# Fitting an antibody to the Doc toxin

The surface this antibody covered on the bacterial toxin Doc (death on curing protein) was largely helical, mixing acidic and hydrophobic side chains, with a short strand and the N-terminal loop alongside.

Target sequence: MSGLFKIRYLSTAENDLDDIFDYILKDNPSAALSLLEKFDHSISQLALNPEIGVIPRDDRLKKLGYRMLIIDRYLVFYVVKTKTIQFRRVIHGARKYSFLL

Starting antibody Fv: VH: EVQLVQSGAEVKKPGSSVKVSCKASGGSLNNYGVSWVRQAPGQGLEWMGAIIIKPGAANYAQKFQGRVTITADESTSTAYMELSSLRSEDTAVYYCARQRDLFFTIDYWGQGTLVTVSS VL: NFMLTQPHSVSESPGKTVTISCTRSSGKIRRGSLQWYQQRPGSAPTTVIYELLRRLSGVPDRFSGSIDSSSNSASLTISGLKTEDEADYYCQSADRNLQYAVFGGGTKLTVL

Backbone model:
């Protein structure tokens, strides 16, 4: 079966990314750009292989079909739909793990 | 170190088709994509479309949708762009360019292929 | 679709510094891939900067990229200008859904 998975962002994930990059860019432009590169690399890997993300421990998120990637200190939550990867949230830190939607 | 070698210049009549080839030498196109970009005389660069070699997925600029077809032969490390229903405004230099990721990041360019469309 | 806007031309003397801007009309510049290409007269383009800041192997360190989130723009800065730097320069980015790429209109750099 040929083709790559398409990438889609929910508005919540777009806002999360904007907030993260805006915050870091103010104080450390080099760190912000390094993080962007890591995100882009991971997104490329997902488009080829959507199963590389881990399944969250939270039973509610698991039931909803969430997977996540860990990129630096950020958790990137996504679901896999028909030939589409849909990013839902990007959240700082593993400590907030048990309260994520 | 990788070179992209394109087929030679072509003169075409309006309404015909052209197929330009782009062969990688000194390396492989595996795990890469190929973008096609044209440049009309005295004008800027215009993205036409691209293909990701594995799995052979192609995307096209809306302007060319329905007239352009981009393909690749993985075994010969060759990409192709075919533009149909040629018009005089399709007169341009057509470049292939190696794409290192899904974000259209181009590292190496072909030498260009002049396509002239005249009656 | 979005547009990338560049000044039509810039000029500067050898040894000086020039900055070429690239402004994105919609969507955030800081979130997109962004490349800079150099095209000398009669030649194919060559890649100078990729991924906002990275120089392609063999590109002198006097070429650098930067971004400005407040103006939603990227810049190519060339210091220690040489006559061989006289060329057209293009920025290029992609849509966030990875469906298409967009080139800026190009900037003609004249080294006087």
């Amino acid at each position: 079966m040929s083709g790559l998975f398409k990438i889609r962002y929910l508005s919540t994930a777009e806002n999360d990314l904007d907030d993260i990059f805006d915050y870091i860019l103010k104080d450390n432009p080099s760190a912000a750009l390094s993080l962007l590169e890591k995100f882009d690399h991971s997104i490329s890997q997902l488009a080829l292989n959507p199963e590389i993300g881990v399944i969250p421990r939270d039973d509610r998120l698991k039931k909803l079909g969430y997977r996540m990637l860990i990129i630096d200190r950020y958790l990137v939550f996504y679901v896999v739909k028909t030939k589409t990867i849909q990013f839902r949230r990007v959240i700082h830190g593993a400590r907030k793990y048990s309260f994520l939607l | 170190e990788v070179q992209l070698v394109q087929s030679g210049a072509e003169v075409k009549k309006p309404g015909s088709s052209v197929k330009v080839s782009c062969k990688a030498s000194g390396g492989s196109l595996n795990n890469y994509g190929v973008s096609w970009v044209r440049q009309a005389p005295g004008q800027g660069l215009e993205w036409m479309g691209a293909i990701i070699i594995k799995p052979g997925a192609a995307n096209y600029a809306q302007k060319f949708q329905g007239r352009v077809t981009i393909t690749a032969d993985e075994s010969t490390s060759t990409a192709y762009m075919e533009l149909s229903s040629l018009r005089s405004e399709d007169t341009a230099v057509y470049y292939c360019a190696r794409q290192r990721d899904l974000f259209f990041t181009i590292d190496y360019w072909g030498q260009g292929t002049l396509v002239t469309v005249s009656s | 679709n979005f547009m990338l806007t560049q000044p039509h031309s810039v000029s500067e003397s050898p040894g000086k510094t020039v900055t070429i801007s690239c402004t994105r009309s919609s969507g955030k510049i800081r979130r997109g891939s962004l490349q800079w290409y150099q095209q000398r007269p009669g030649s194919a383009p060559t890649t100078v900067i990729y991924e906002l800041l990275r120089r392609l192997s063999g590109v002198p360190d006097r070429f650098s990229g930067s971004i400005d989130s407040s103006s939603n723009s990227a810049s190519l800065t060339i210091s220690g200008l040489k006559t061989e730097d006289e060329a057209d320069y293009y920025c290029q980015s992609a849509d966030r859904n990875l469906q298409y790429a967009v080139f800026g209109g190009g900037t003609k750099l004249t080294v006087l």

Antibody residues are labelled heavy or light and numbered sequentially along each chain. Initially, the heavy chain lay against Doc's Leu4, Ile43 and Ser44, while the light chain covered the helical surface bearing Doc's Glu14, Asp18, Leu33 and Glu37. All structures, and all verdicts on binding, were computed rather than measured. Each round began from the baseline, the best design so far.

Round 1. Heavy P55K replaced a proline resting on Doc's Gly3 and Leu4, and heavy L102T a leucine against Doc's Leu4 and Ser44. The takeaway was that predicted binding deteriorated, so the baseline stood. The variant could not be placed reliably on Doc. Losing nonpolar cover over Leu4 may have hurt, though neither mutation was tested alone.

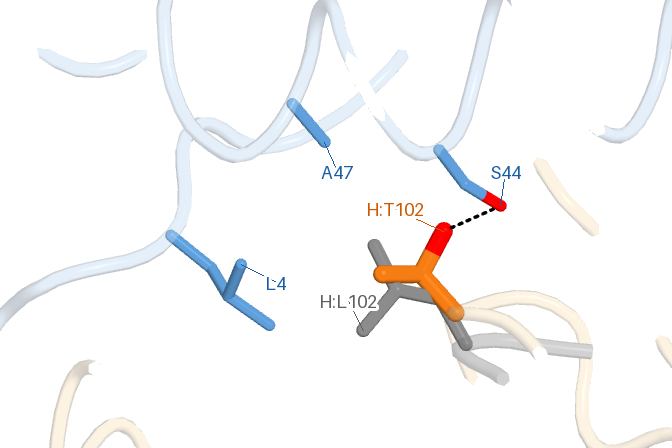
Heavy L102T near Doc's Leu4, Ser44 and Ala47, with the old side chain gray, the new one orange and target residues blue. Only one of the repeated predictions is pictured each time, with dashes for its possible hydrogen bonds; the description keeps to bonds found in a majority of the models.

Round 2. Heavy K54I changed a lysine that only grazed Doc's Leu48. My read of the prediction was probably no real difference, and the baseline stayed. Isoleucine made the same glancing contact, suggesting that this position lay too far out for either side chain to matter much.

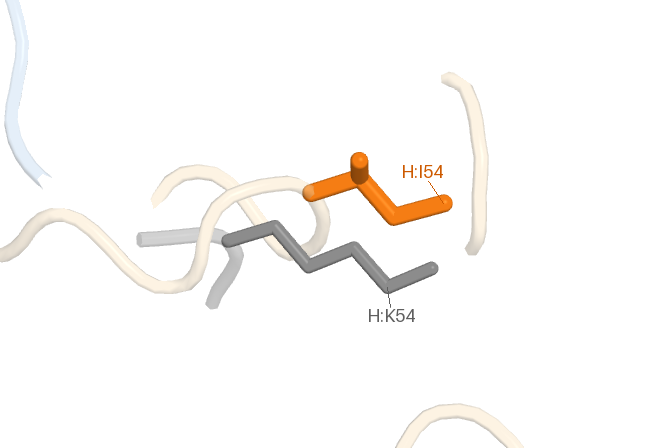
Heavy K54I, with no Doc residue close enough to be drawn.

Round 3. Heavy A57Y enlarged an alanine that brushed Doc's Gly3 and Leu4, while heavy L102Y replaced the leucine on Doc's Leu4 and Ser44. The computed call was weaker binding than the baseline, and both were dropped. No dependable structure emerged, so crowding around Leu4 by one or both rings was only a guess.

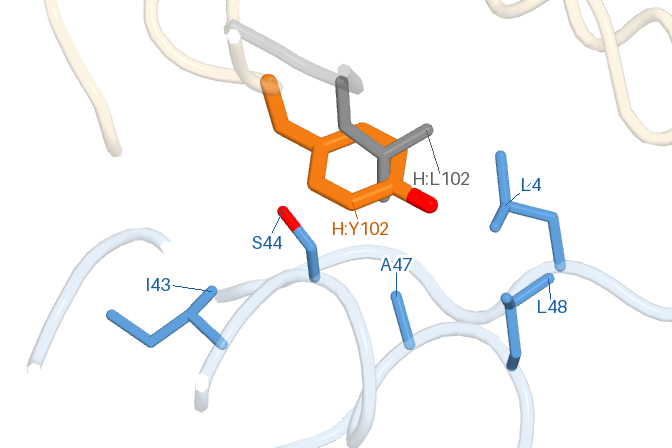
Heavy L102Y among Doc's Leu4, Ile43, Ser44, Ala47 and Leu48.

Round 4. This round examined light L53T, at a leucine lying against Doc's Leu33. Modelled binding was essentially unaffected, and leucine stayed. The smaller threonine scarcely reached Leu33, and light Arg31 lost its packing against Doc's Leu17. Apparently neither contact had contributed much.

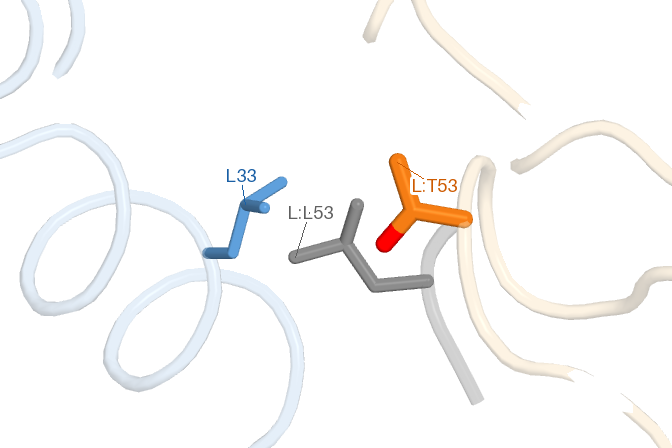
Light L53T beside Doc's Leu33.

Round 5. Light L53R gave that same neighbor of Doc's Leu33 a long, positively charged side chain. In silico, affinity rose greatly, and this became the baseline. Arginine kept the Leu33 contact and added a salt bridge to Doc's Glu37, while light Ile67, in the framework, also settled against Leu33. Arginine probably suited this spot because its hydrocarbon stem could cover the leucine while its charged tip reached the acid.

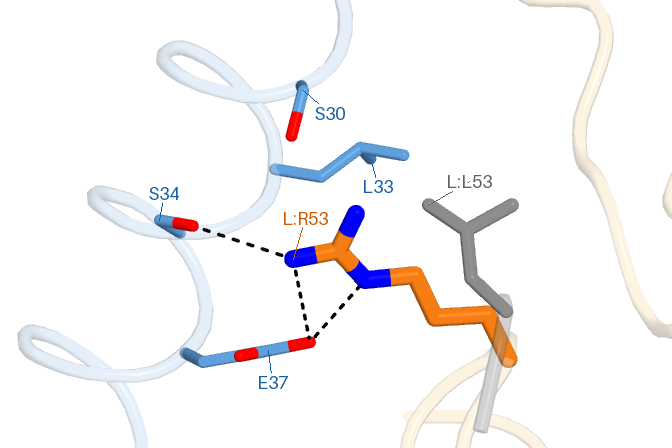
Light L53R with Doc's Ser30, Leu33, Ser34 and Glu37.

Round 6. Light R54N replaced an arginine salt-bridged to Doc's Glu37, and light N97L an asparagine against Doc's Ile7. Introducing the pair sharply decreased predicted affinity, and it was discarded. The binding geometry was uncertain, leaving either the removed charge or a disturbed light CDR3 loop as a possible cause.

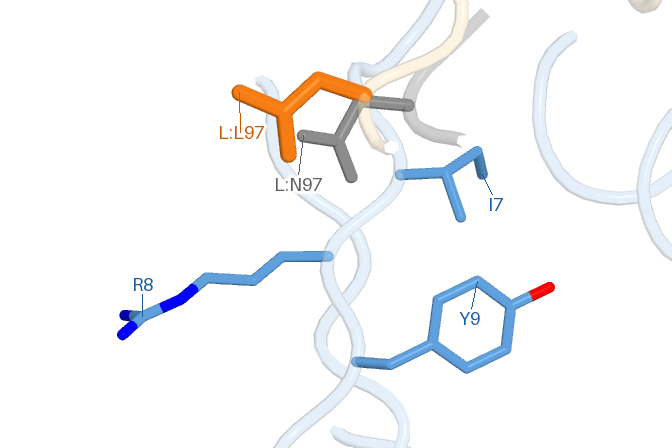
Light N97L beside Doc's Ile7, Arg8 and Tyr9.

Round 7. Light R31I and light R53N exchanged two arginines. The first had touched Doc's Leu17, bridged to Asp18 and hydrogen-bonded to the Glu14 backbone; the second had held Doc's Leu33 and Glu37. The upshot was far poorer predicted binding, so the baseline held. Light Ile31 found no lasting partner, light Asn53 hardly reached Leu33, and light Ile67 lost it. New packing by light Arg96 on Doc's Tyr9 and Glu14 apparently could not offset losses that included two salt bridges.

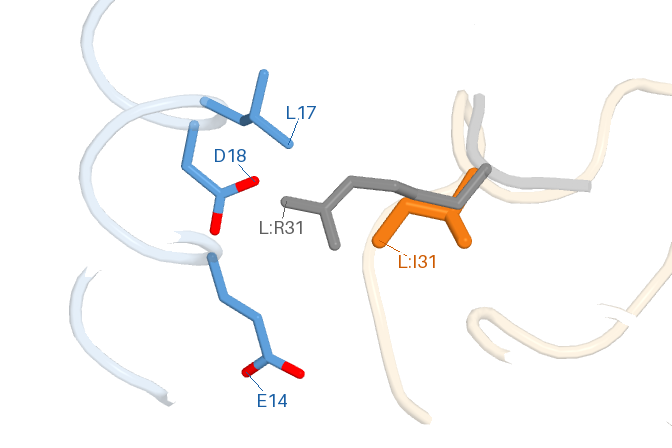
Light R31I near Doc's Glu14, Leu17 and Asp18.

Round 8. Heavy I52V shortened a side chain on Doc's Leu4, and light L98M altered one on Doc's Ile7. I read the prediction as a loss of affinity, and neither was kept. Both contacts survived, methionine also reached Doc's Ile43, and light Arg96 met Doc's Tyr9, but light Arg31 lost its hydrogen bond to Doc's Glu14 backbone. These mixed changes did not clearly explain the result.

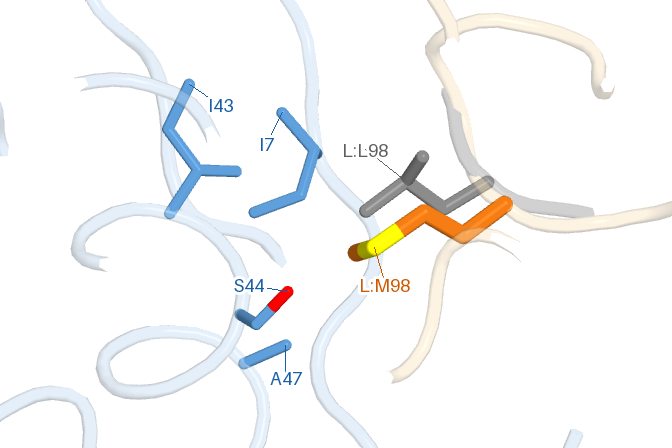
Light L98M with Doc's Ile7, Ile43, Ser44 and Ala47.

Round 9. Light R53F replaced the arginine on Doc's Leu33 and Glu37, and light L98W the leucine on Doc's Ile7. The computed verdict was weakened binding, leaving the baseline in place. Tryptophan touched Doc's Leu4, Ile7 and Ile43 and hydrogen-bonded to the Phe5 backbone. Phenylalanine kept Leu33 but gave up Glu37, light Ile67 lost Leu33, and light Arg96 switched its salt bridge from Doc's Glu14 to Asp40. The losses around light position 53 plausibly outweighed anything tryptophan added.

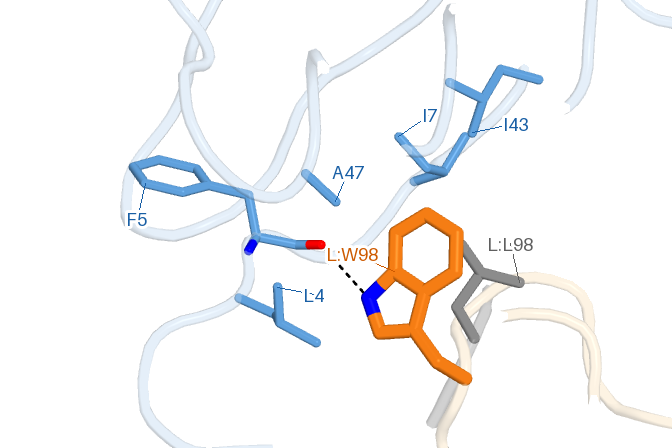
Light L98W among Doc's Leu4, Phe5, Ile7, Ile43 and Ala47.

Round 10. Heavy A57V changed an alanine now resting on Doc's Leu4, and heavy L102K a leucine contacting Doc's Leu4, Ser44 and Ala47. Introducing them greatly lowered expected affinity, and both were set aside. No trustworthy arrangement was found. Burying a charge in a mostly nonpolar patch is generally costly, though valine's extra bulk could also have contributed.

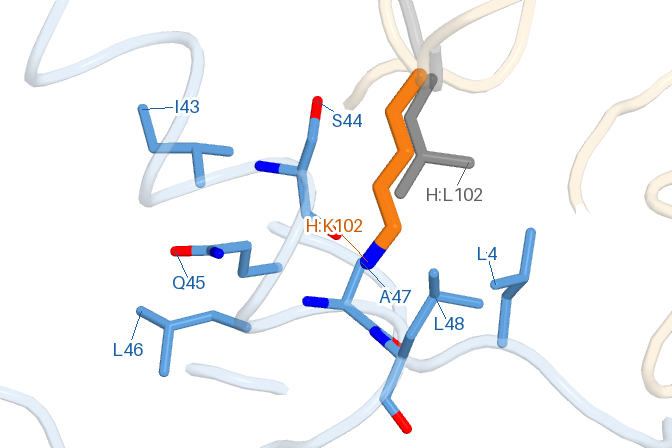
Heavy L102K laid onto the earlier design's pose, near Doc's Leu4 and Ile43 through Leu48.

Round 11. Light N97V, on its own, replaced the asparagine against Doc's Ile7. In silico, affinity fell steeply, so asparagine remained. The variant's position on Doc was unresolved. Since leucine here had also accompanied a large loss, asparagine's polarity or backbone preferences may have supported the loop's shape. A hydrophobic neighbor was evidently no guarantee that a hydrophobic replacement would fit.

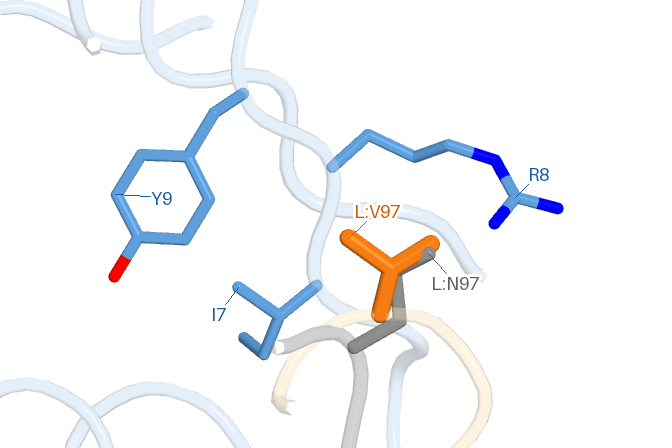
Light N97V beside Doc's Ile7, Arg8 and Tyr9.

Round 12. Heavy I52F enlarged the isoleucine on Doc's Leu4, and light Q99D replaced a glutamine that skimmed Doc's Lys6. The takeaway was improved predicted binding, and both entered the baseline. Phenylalanine kept Leu4, while aspartate formed salt bridges with Doc's Lys6 and Arg8. Light CDR1 also changed partners on Doc: light Lys28 took over Asp22 from light Arg30, which moved to Glu14 and Leu17, and light Arg31 lost its Leu17 and backbone contacts. Pairing an acid with the basic strand was a plausible benefit, but neither mutation was isolated.

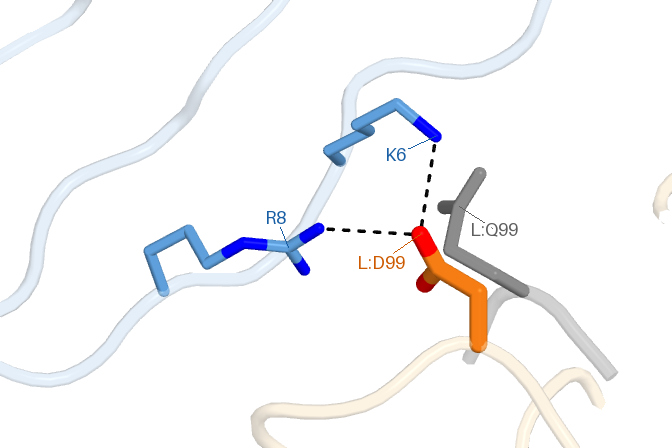
Light Q99D with Doc's Lys6 and Arg8.

Round 13. Light R31Y replaced an arginine now bridging Doc's Glu14 and Asp18, and light R54N the one paired with Doc's Glu37. My read of the prediction was a gain in affinity, and both were carried forward. Tyrosine lay against Doc's Phe21 and Leu36 and hydrogen-bonded to Asp18 and the backbones of Leu17 and Asp18. Asparagine held Glu37 by a hydrogen bond. Light Arg30 left Glu14 and Leu17 to reclaim Doc's Asp22 from light Lys28, while light Ile67 and Arg96 regained Doc's Leu33 and Glu14, respectively. Tyrosine's ring and hydroxyl may have supplied what isoleucine could not in round 7, although the credit belonged to the pair.

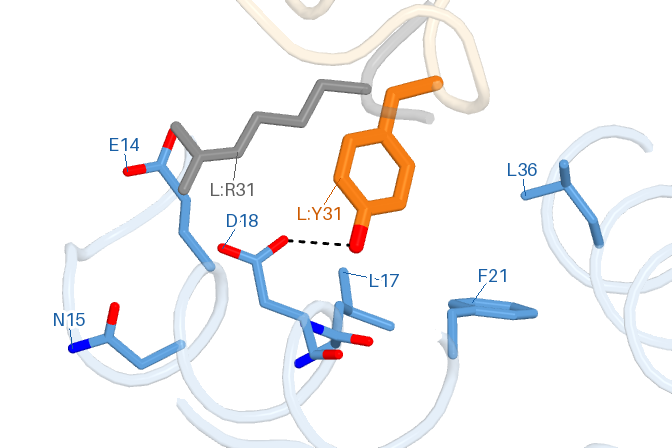
Light R31Y among Doc's Glu14, Leu17, Asp18, Phe21 and Leu36.

Round 14. Heavy P55E replaced the proline covering Doc's Ser2, Gly3 and Leu4, and light Y31K the tyrosine engaging Doc's Leu17, Asp18, Phe21 and Leu36. The computed call was much weaker binding, and the baseline stood. No reliable complex showed the new contacts. Lysine lacked tyrosine's ring and glutamate lacked proline's rigidity, so either could have been responsible.

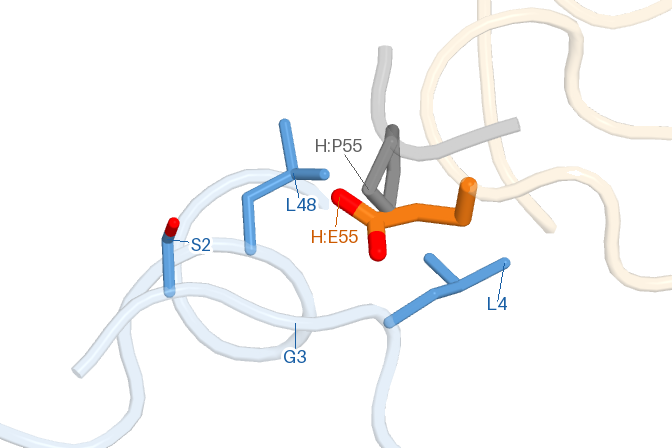
Heavy P55E near Doc's Ser2, Gly3, Leu4 and Leu48.

Round 15. Examined here were heavy F103I, at a ring against Doc's Asp40 and Ile43, and light R30V, at an arginine that touched Doc's Phe21 and bridged Asp18 and Asp22. Modelled binding was diminished, and neither was adopted. Isoleucine kept only Asp40 and valine only Phe21. Light Ile67 lost Doc's Leu33, and light Glu51 came near the like-charged Glu37 of Doc. Lost salt bridges, thinner packing and repulsion could each have contributed.

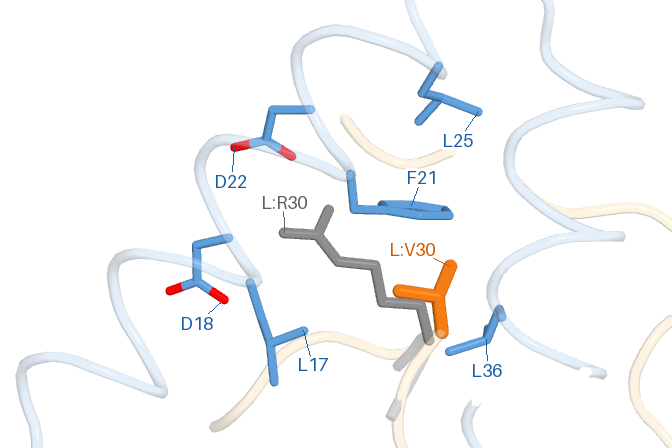
Light R30V near Doc's Asp18, Phe21, Asp22 and Leu25.

The best design came from round 13 and was predicted to bind far better than the start, with a confidently modelled interface. It carried heavy I52F and light R31Y, L53R, R54N and Q99D.

Final sequence: VH: EVQLVQSGAEVKKPGSSVKVSCKASGGSLNNYGVSWVRQAPGQGLEWMGAIFIKPGAANYAQKFQGRVTITADESTSTAYMELSSLRSEDTAVYYCARQRDLFFTIDYWGQGTLVTVSS VL: NFMLTQPHSVSESPGKTVTISCTRSSGKIRYGSLQWYQQRPGSAPTTVIYELRNRLSGVPDRFSGSIDSSSNSASLTISGLKTEDEADYYCQSADRNLDYAVFGGGTKLTVL

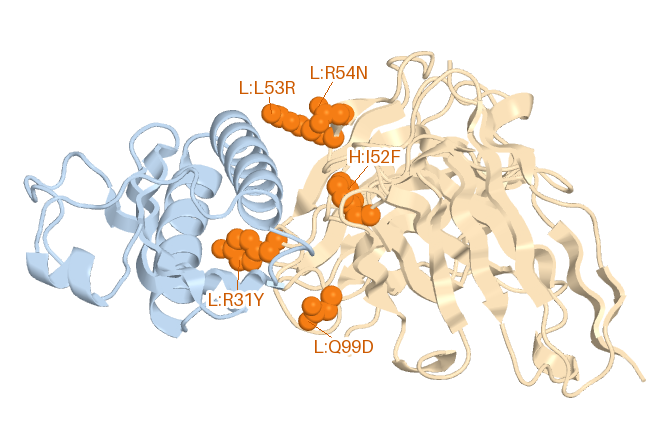
The whole final complex, with Doc pale blue, the antibody pale orange and side chains that differ from the start as orange spheres.

The predictions favored a binder that matched Doc's charges while covering the hydrophobic residues beside them. The clearest case was arginine at light 53, spanning Doc's Leu33 and Glu37. Paired mutations also supported arginine at light 30 for Doc's Asp18 and Asp22, tyrosine at light 31 for Doc's Phe21 and Leu36, and aspartate at light 99 for Doc's Arg8, with a neutral hydrogen-bonding partner sufficient at light 54. On the heavy chain, they favored nonpolar packing: Pro55, Ala57 and Leu102 around Doc's Leu4, Phe103 on Doc's Ile43, and Phe52, which finally rested on Doc's Leu48. They argued against hydrophobic replacements for light Asn97 and, less directly, against charged or polar residues at heavy 55 and 102, extra bulk at heavy 57, and short aliphatic side chains at light 30 and 31.